# Mutating a helical minibinder against a DUF3347 protein

The target is a DUF3347 domain-containing protein from Arenibacter.

Target sequence: MKRKNVSMRMLTLGLVTVMTMSCKEAKKEAVQEKNAVTVEAKTNTRETTAAGTIIDSYLELKDALVADSQENAAKAGETMLKKIAEFDMASIEASEQSELKAIIATAKDKATQITKGDIATQRAHFEGLSSAIVDFVAIAGTPTTLYQQFCPMYNNNKGGMWVSAVKAVKNPYFGSGMLNCGFVQAEIN

Starting binder: DAEDLEKRLKEMRRKFKEYEEDYEERKREAAGEEEEEELEEEYKRSERAYNKDYASVKKKLKAAKAQ

Predicted starting complex, target first:
């Protein structure tokens, strides 16, 4: 048996290519949204969409973990649960609603655990939450460009993935312990 | 403060050494030249990030000891 996580980690770069296809769909929806809202400050509504508010609460949670703040991470988790509860599933194409419900259930579970735990527990659940957010934006779209980032040294060298609104790496798993560990794997549009 | 920074530096060295050993094993098991090159690029990025972080914490430690 290979160590074999090497192949999975390196081959996930190939899966990142599949992720870029999802980004293309998100870009198409964003473009269609622009065309549909040429009337007024359409571009100003990108960050206020229901999907955008869930994404913003995720990014706030990420920043709290970057800052080593258990308290702010728990607060951001509570905010995320509120935004998830406000999300209108009817806005999503019917053929994708069943899959999106499962993704949201996972995000809800991880955010719930983050409201309760110490920072190490929060970071453990944040990895699963980050995967759910990638899946979420592939269906619901994102109002702005996001960056999938990865640090290979987290979790006994299994690595850890997260999503950021900026290319500059600030690691939410290590925080001040290894702030710069990571690199951009993919762009999500 | 200084004691916490020293503990952090020690933990950083331990984690990077473990990663370095894992990298060497993965490189020996690489299926071909392309996979080996990708692993080396990952390692070099990780090493640069580690060196940057280590230097930053070491500077804070020096400042903390100087008071």
């Amino acid at each position: 048996m290979k160590r074999k996580n090497v192949s999975m980690r390196m081959l996930t770069l190939g899966l990142v290519t599949v992720m870029t296809m999802s980004c293309k769909e998100a870009k198409k929806e964003a473009v269609q949204e622009k065309n549909a809202v040429t009337v007024e400050a359409k571009t100003n509504t990108r960050e206020t969409t229901a999907a955008g508010t869930i994404i913003d609460s995720y990014l706030e949670l990420k920043d709290a973990l970057v800052a080593d703040s258990q308290e702010n991470a728990a607060k951001a988790g509570e905010t995320m649960l509120k935004k998830i509860a406000e999300f209108d599933m009817a806005s999503i194409e019917a053929s994708e609603q069943s899959e999106l419900k499962a993704i949201i259930a996972t995000a809800k579970d991880k955010a719930t655990q983050i409201t309760k735990g110490d920072i190490a527990t929060q970071r453990a659940h944040f990895e699963g939450l980050s995967s759910a957010i990638v899946d979420f934006v592939a269906i619901a779209g994102t109002p702005t460009t996001l960056y999938q980032q990865f640090c290979p040294m987290y979790n006994n060298n299994k690595g850890g993935m997260w999503v950021s609104a900026v290319k500059a790496v600030k690691n939410p798993y290590f925080g001040s312990g290894m702030l710069n560990c990571g690199f951009v794997q993919a762009e999500i549009n | 403060d200084a004691e916490d920074l020293e503990k952090r530096l020690k933990e950083m060295r331990r984690k990077f050494k473990e990663y370095e050993e894992d990298y060497e094993e993965r490189k020996r098991e690489a299926a071909g030249e392309e996979e080996e090159e990708e692993l080396e690029e990952e390692y070099k990025r990780s090493e640069r990030a580690y060196n940057k972080d280590y230097a930053s914490v070491k500077k804070k430690l020096k400042a903390a000891k100087a008071q």

All structures and outcomes here are computed predictions, with no affinity measurements behind them.

## The target's loops and the two binder helices

Step 1 is Glu25Asp + Glu38Leu + Asp53Gln. Neither glutamate has a lasting target contact, while Asp53, on helix 2, lies against the target's Met178, Leu179 and Asn180, hydrogen-bonding to the backbone of the last two and to the Asn180 side chain. The variant ranks far lower than the start, which remains the running best. No reliable binding geometry emerges, possibly because glutamine lacks aspartate's short, charged fit to this loop.

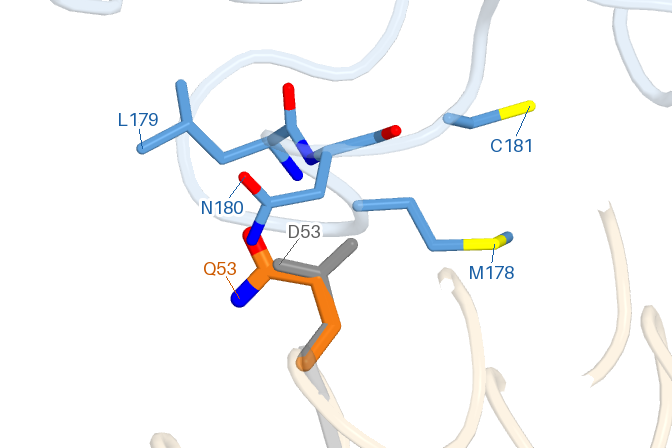
Asp53Gln overlaid on the earlier pose near target residues Met178 to Cys181, with the old side chain gray, the new one orange and the target blue. Dashes in these pictures mark polar contacts in a single prediction; only those that persist from model to model count as bonds in the text.

Step 2 tries Arg26Tyr + Glu35Tyr + Glu38Asp. Arg26, on helix 1, sits near the like-charged target Arg9; the glutamates make no steady contact. The calculation disfavors the change. Tyr26 rests against target Val6 and Arg9 as the binder repositions, but relieving the apparent repulsion brings no net gain, and the contacts do not explain why.

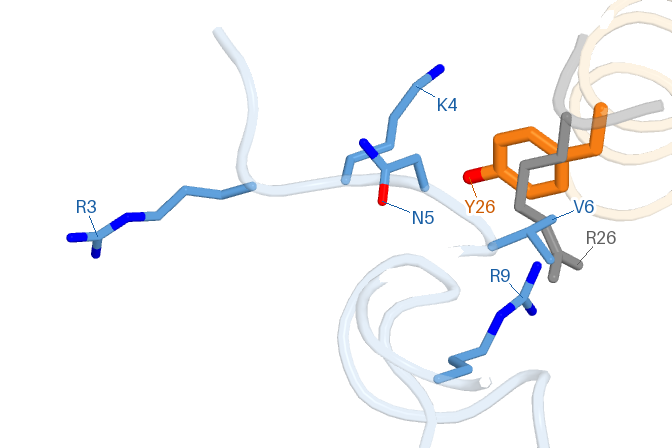
Arg26Tyr beside target Arg3, Val6 and Arg9.

Step 3 combines Tyr19Trp + Asp22Glu + Glu38Lys. On helix 1, Tyr19 nestles against target Pro152, Met153 and Asn157, while Asp22 touches Asn157 and forms a salt bridge with target Arg3. Glu38 has no partner. The set is predicted to be highly damaging. Trp19 keeps the same neighbors, and Glu22 trades the salt bridge for a hydrogen bond to Asn157. On helix 2, Glu42 loses target Pro152 and Ala49 loses Asn180, so the larger side chains may be unseating the binder.

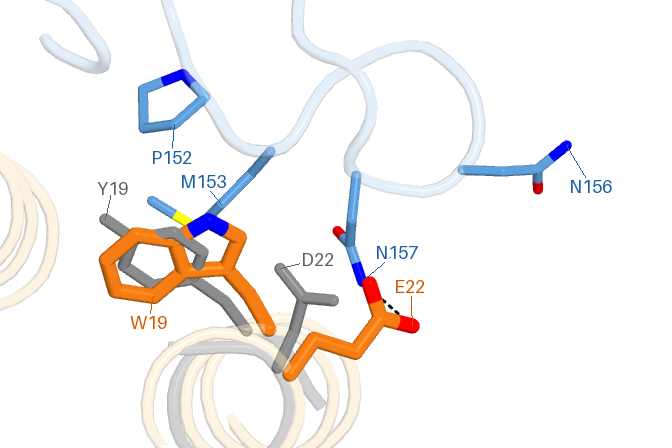
Tyr19Trp and Asp22Glu near target Pro152, Met153 and Asn157, with the old binder overlaid on the new pose.

Step 4, Tyr19Leu + Leu39Met, replaces the same ring and a leucine with no stable target contact. It is expected to reduce affinity sharply. The binder cannot be placed with confidence, perhaps because leucine cannot reproduce tyrosine's flat face against target Pro152 and Met153.

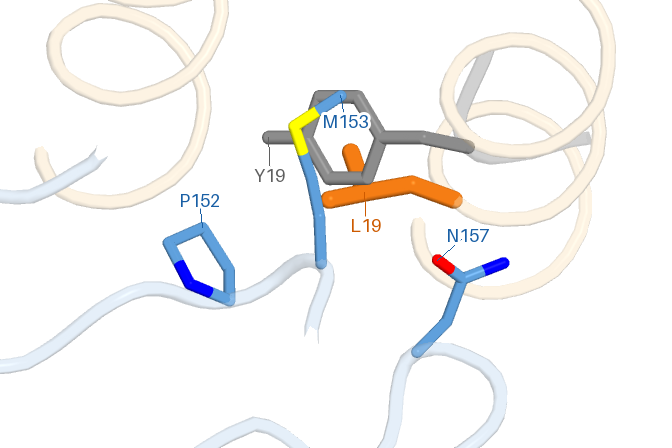
Tyr19Leu beside target Pro152, Met153 and Asn157.

Step 5 pairs Tyr19Val + Arg26Gln, removing both that ring and the charge near target Arg9. It ranks far lower, with no dependable complex. Larger and smaller replacements have now fared badly at position 19, suggesting that tyrosine's particular shape matters, although none was tested alone.

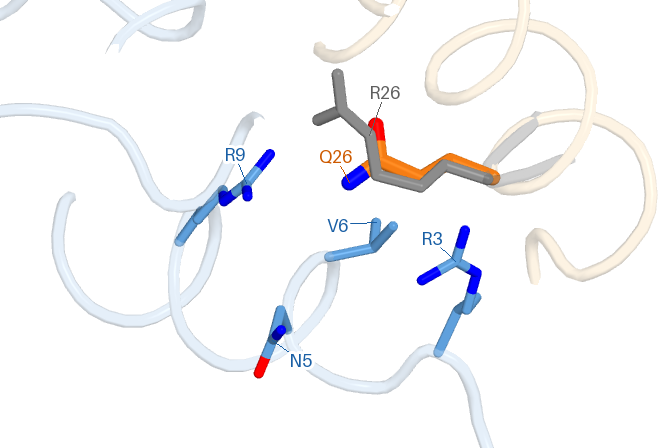
Arg26Gln overlaid on the earlier pose near target Val6 and Arg9.

Step 6 makes Arg45Leu + Asp53Tyr on helix 2, where Arg45 leans on the target's strand residue Phe183 and Asp53 bonds to the neighboring loop. The calculation strongly disfavors it. The binding mode becomes uncertain; a bulky phenol is probably a poor substitute for a carboxylate tucked against the backbone.

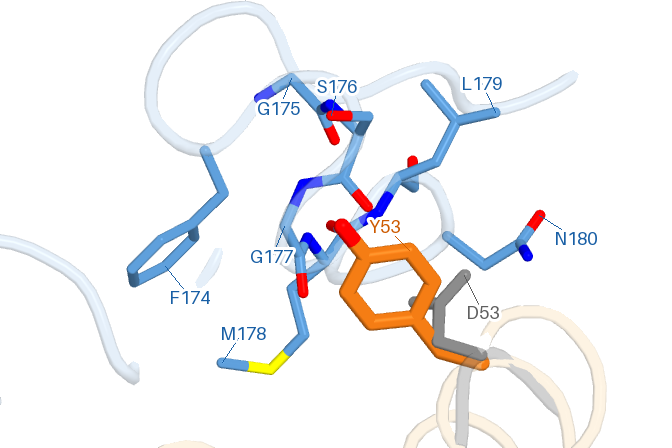
Asp53Tyr overlaid on the earlier pose along target residues Phe174 to Asn180.

## Around target Asn157 and Asn180

Step 7 is Glu18Gln + Glu38Asp. Glu18, on helix 1, has a backbone hydrogen bond with target Asn157, and Glu38 has no regular contact. The pair is predicted to be tolerated, without displacing the running best. Gln18 preserves the bond despite some binder movement, so the charge here appears dispensable.

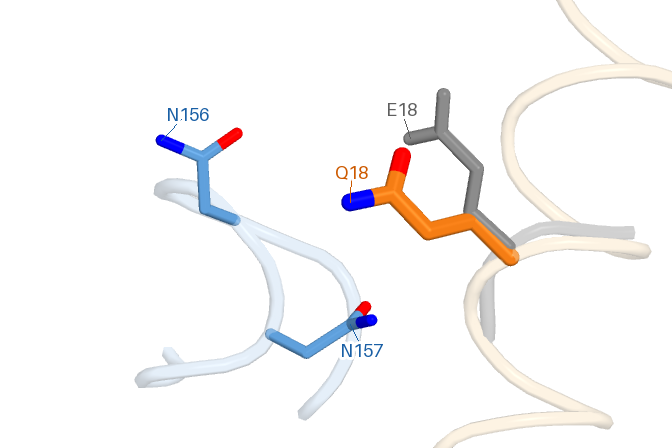
Glu18Gln next to target Asn156 and Asn157.

Step 8 introduces Glu29Ala + Lys52Arg. Glu29 has no settled partner, whereas Lys52, on helix 2, lies against target Asn180. This variant ranks lower. Arg52 only grazes Asn180, and target Met178 exchanges its contact with binder Lys15 for one with Met12. The broader arginine tip may fit less well, though Glu29Ala could contribute.

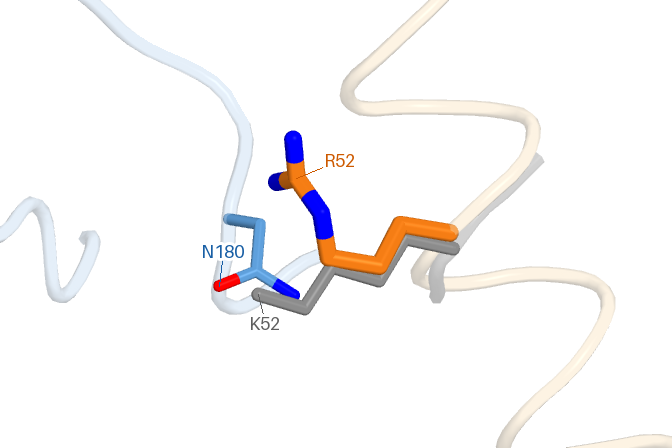
Lys52Arg beside target Asn180.

Step 9, Asp22Leu + Glu38His, changes the aspartate that meets target Arg3 and Asn157, along with the uninvolved Glu38. The calculation disfavors it. Leu22 still touches Asn157 but cannot form the salt bridge. A bulky hydrophobic group may sit awkwardly in these polar surroundings.

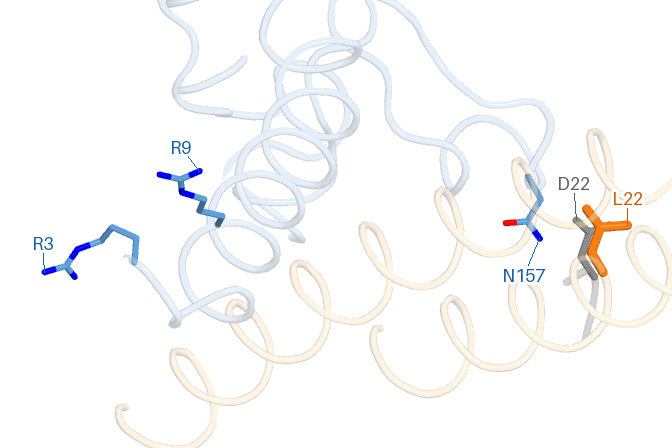
Asp22Leu among target Arg3, Arg9 and Asn157.

Step 10 tests Glu38Lys + Asp53Tyr, altering a residue with no steady contact and the aspartate bonded to target Leu179 and Asn180. A large loss of affinity is expected. No credible placement is found, and Asp53Tyr, shared with step 6, is the likelier cause.

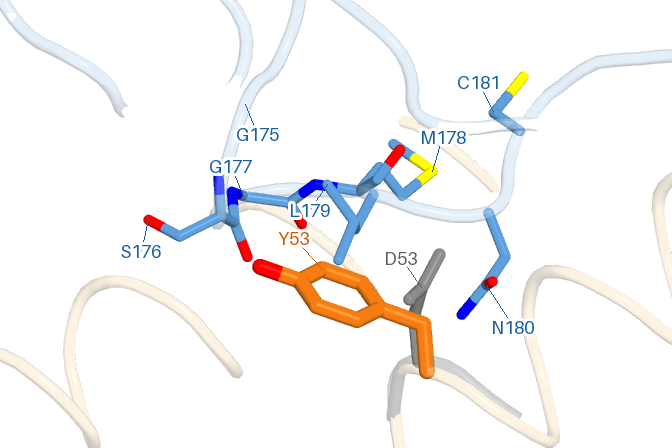
Asp53Tyr overlaid on the earlier pose near target residues Gly175 to Cys181.

## The edges of the interface

Step 11 applies Glu29Gln + Leu39Tyr, one mutation per helix, at positions with no persistent target contact. The ranking is essentially unchanged. The binder moves, but neither new side chain finds a partner, which probably explains the indifference.

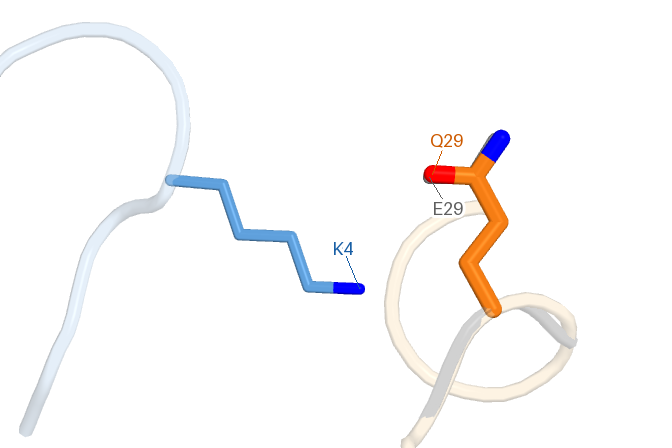
Glu29Gln near target Lys4, with the old binder overlaid on the new pose.

Step 12 brings together Glu18Trp + Glu38Lys + Ala49Gly. Glu18 bonds with target Asn157, Glu38 is unengaged, and Ala49 touches target Asn180. The calculation is neutral, so the start remains the running best. Trp18 lies against target Asn156 instead, and Gly49 hardly reaches Asn180. New hydrogen bonds from binder Arg8 and Arg26 to the backbone of target Ser176 and Asn157 may offset lost contacts. That Glu38Lys is tolerated here points to the other mutations in steps 3 and 10.

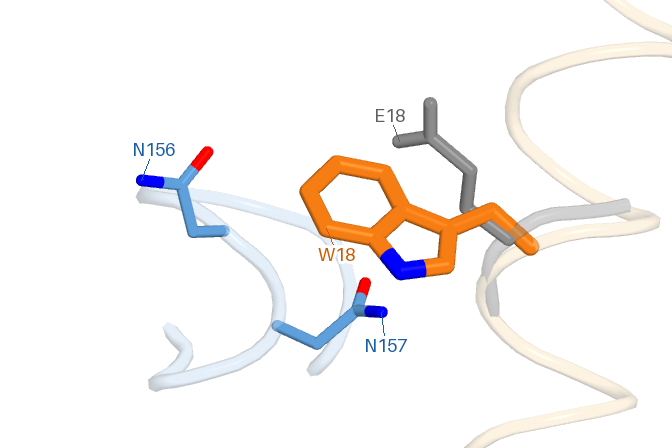
Glu18Trp beside target Asn156 and Asn157.

## Around target Phe174 and Met178

Step 13 is Lys15Arg + Asp22Ser. Lys15, on helix 1, lies across target Phe174 and Met178, while Asp22 meets Arg3 and Asn157. The variant ranks higher and becomes the running best, carrying both mutations forward. Arg15 keeps the same partners, Ser22 retains Asn157, and binder Tyr50 now reaches Met178. The salt bridge is evidently not essential. Position 22 may prefer a small side chain, consistent with the glutamate and leucine results, but neither mutation can be credited alone.

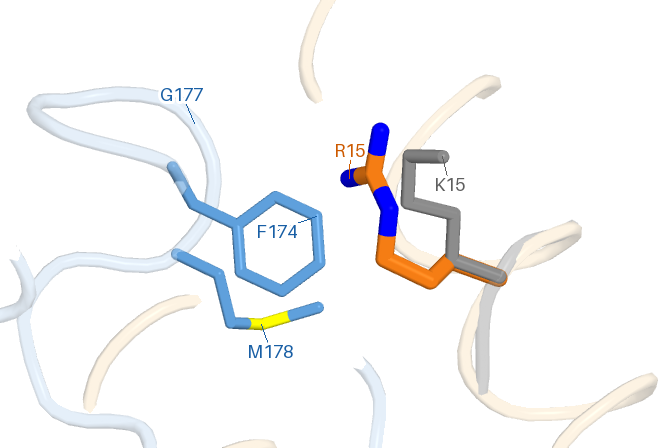
Lys15Arg near target Phe174, Gly177 and Met178, with the old binder overlaid on the new pose.

Step 14 adds Glu18Asn + Glu35Asn + Asp53Asn. Glu18 bonds with target Asn157, Glu35 has no firm contact, and Asp53 holds the Leu179–Asn180 backbone. The calculation strongly disfavors the set, and no trustworthy complex results. Asparagine is nearly aspartate's size, so the loss hints that the charged carboxylate matters, perhaps as an acceptor for backbone NH groups.

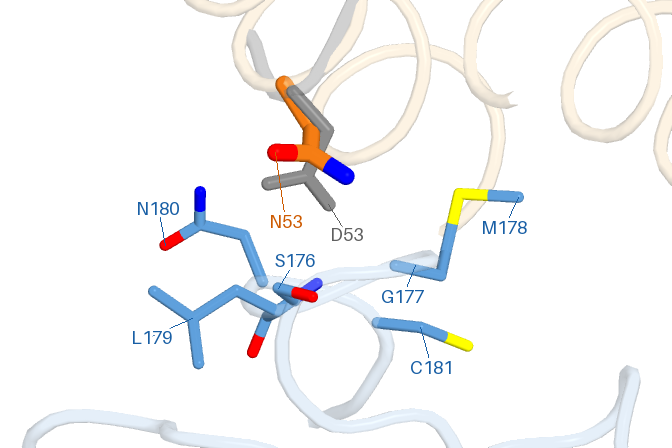
Asp53Asn overlaid on the earlier pose near target residues Ser176 to Cys181.

Step 15 tries Arg8Ile + Glu34Tyr + Asp53Arg. In the running best, Arg8 hydrogen-bonds to target Ser176, Glu34 lacks a stable partner, and Asp53 keeps its loop bonds. The combination is predicted to be severely damaging, leaving the binder's position unresolved. Isoleucine cannot make Arg8's side-chain hydrogen bonds, and Arg53 puts a long, positive donor where a short acceptor seems needed.

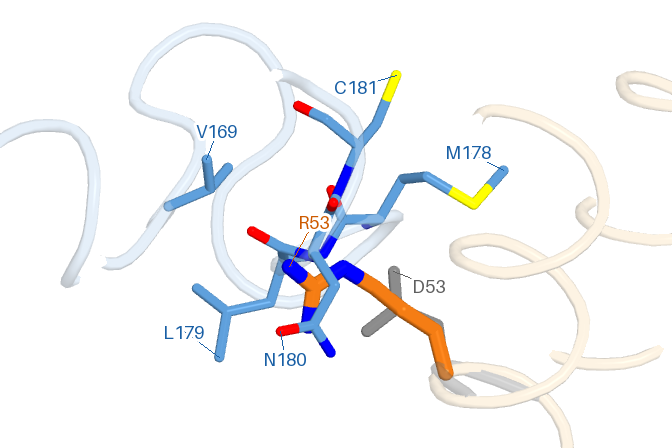
Asp53Arg overlaid on the earlier pose near target Met178, Leu179 and Asn180.

Step 16 makes Arg15Ile + Glu36Arg + Arg45Met. Arg15 rests on target Phe174 and Met178, Glu36 has no consistent contact, and Arg45 covers target Phe183. The set is expected to enhance affinity and becomes the running best. Ile15 keeps both partners and adds target Met153, Met45 stays on Phe183, and Arg36 remains unengaged. Nonpolar side chains plausibly suit these greasy surfaces better than charged ones, although the individual contributions are unknown.

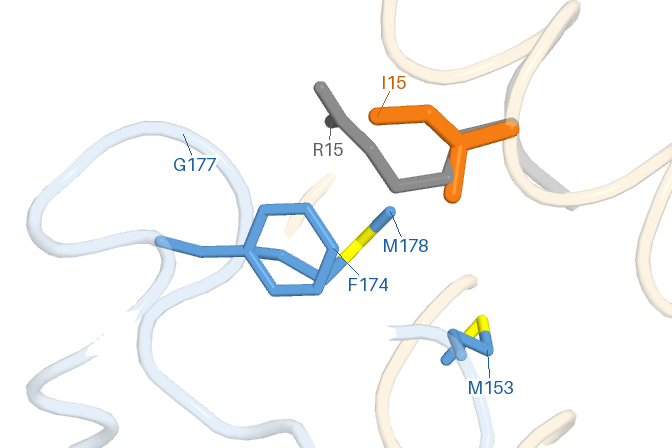
Arg15Ile among target Met153, Phe174 and Met178.

## What this target wants from a binder

The best design overall comes from step 16 and differs from the start by Lys15Ile + Asp22Ser + Glu36Arg + Arg45Met. It ranks far higher than the start, with a confidently predicted interface.

Final binder: DAEDLEKRLKEMRRIFKEYEESYEERKREAAGEEEREELEEEYKMSERAYNKDYASVKKKLKAAKAQ

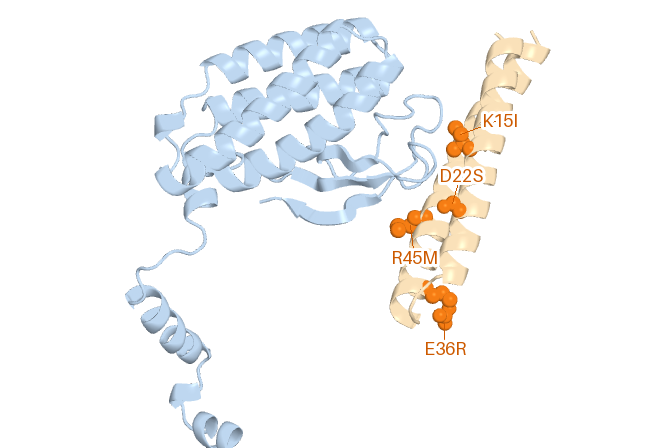
The final complex, with the target pale blue, the binder pale orange and side chains that differ from the start as orange spheres.

The predictions favor keeping binder Asp53 against the target's Leu179–Asn180 backbone and Tyr19 against Pro152, Met153 and Asn157. Every variant replacing either ranks far lower, though always with other mutations present.

Around these apparent anchors, they favor nonpolar coverage: isoleucine at binder position 15 against target Met153, Phe174 and Met178, and methionine at 45 against Phe183. Binder Met12 and Tyr50 also cover Met178, Glu42 meets Pro152 and Phe183, and Ala49 and Lys52 flank Asn180. A small polar residue appears to suit position 22, while position 18 accepts glutamine or tryptophan.

The predictions argue against changing the size or charge of Asp53, replacing the Tyr19 ring or enlarging residue 22, and more tentatively against arginine at 52. They give little reason to pursue contacts with the target's Arg3 or Arg9.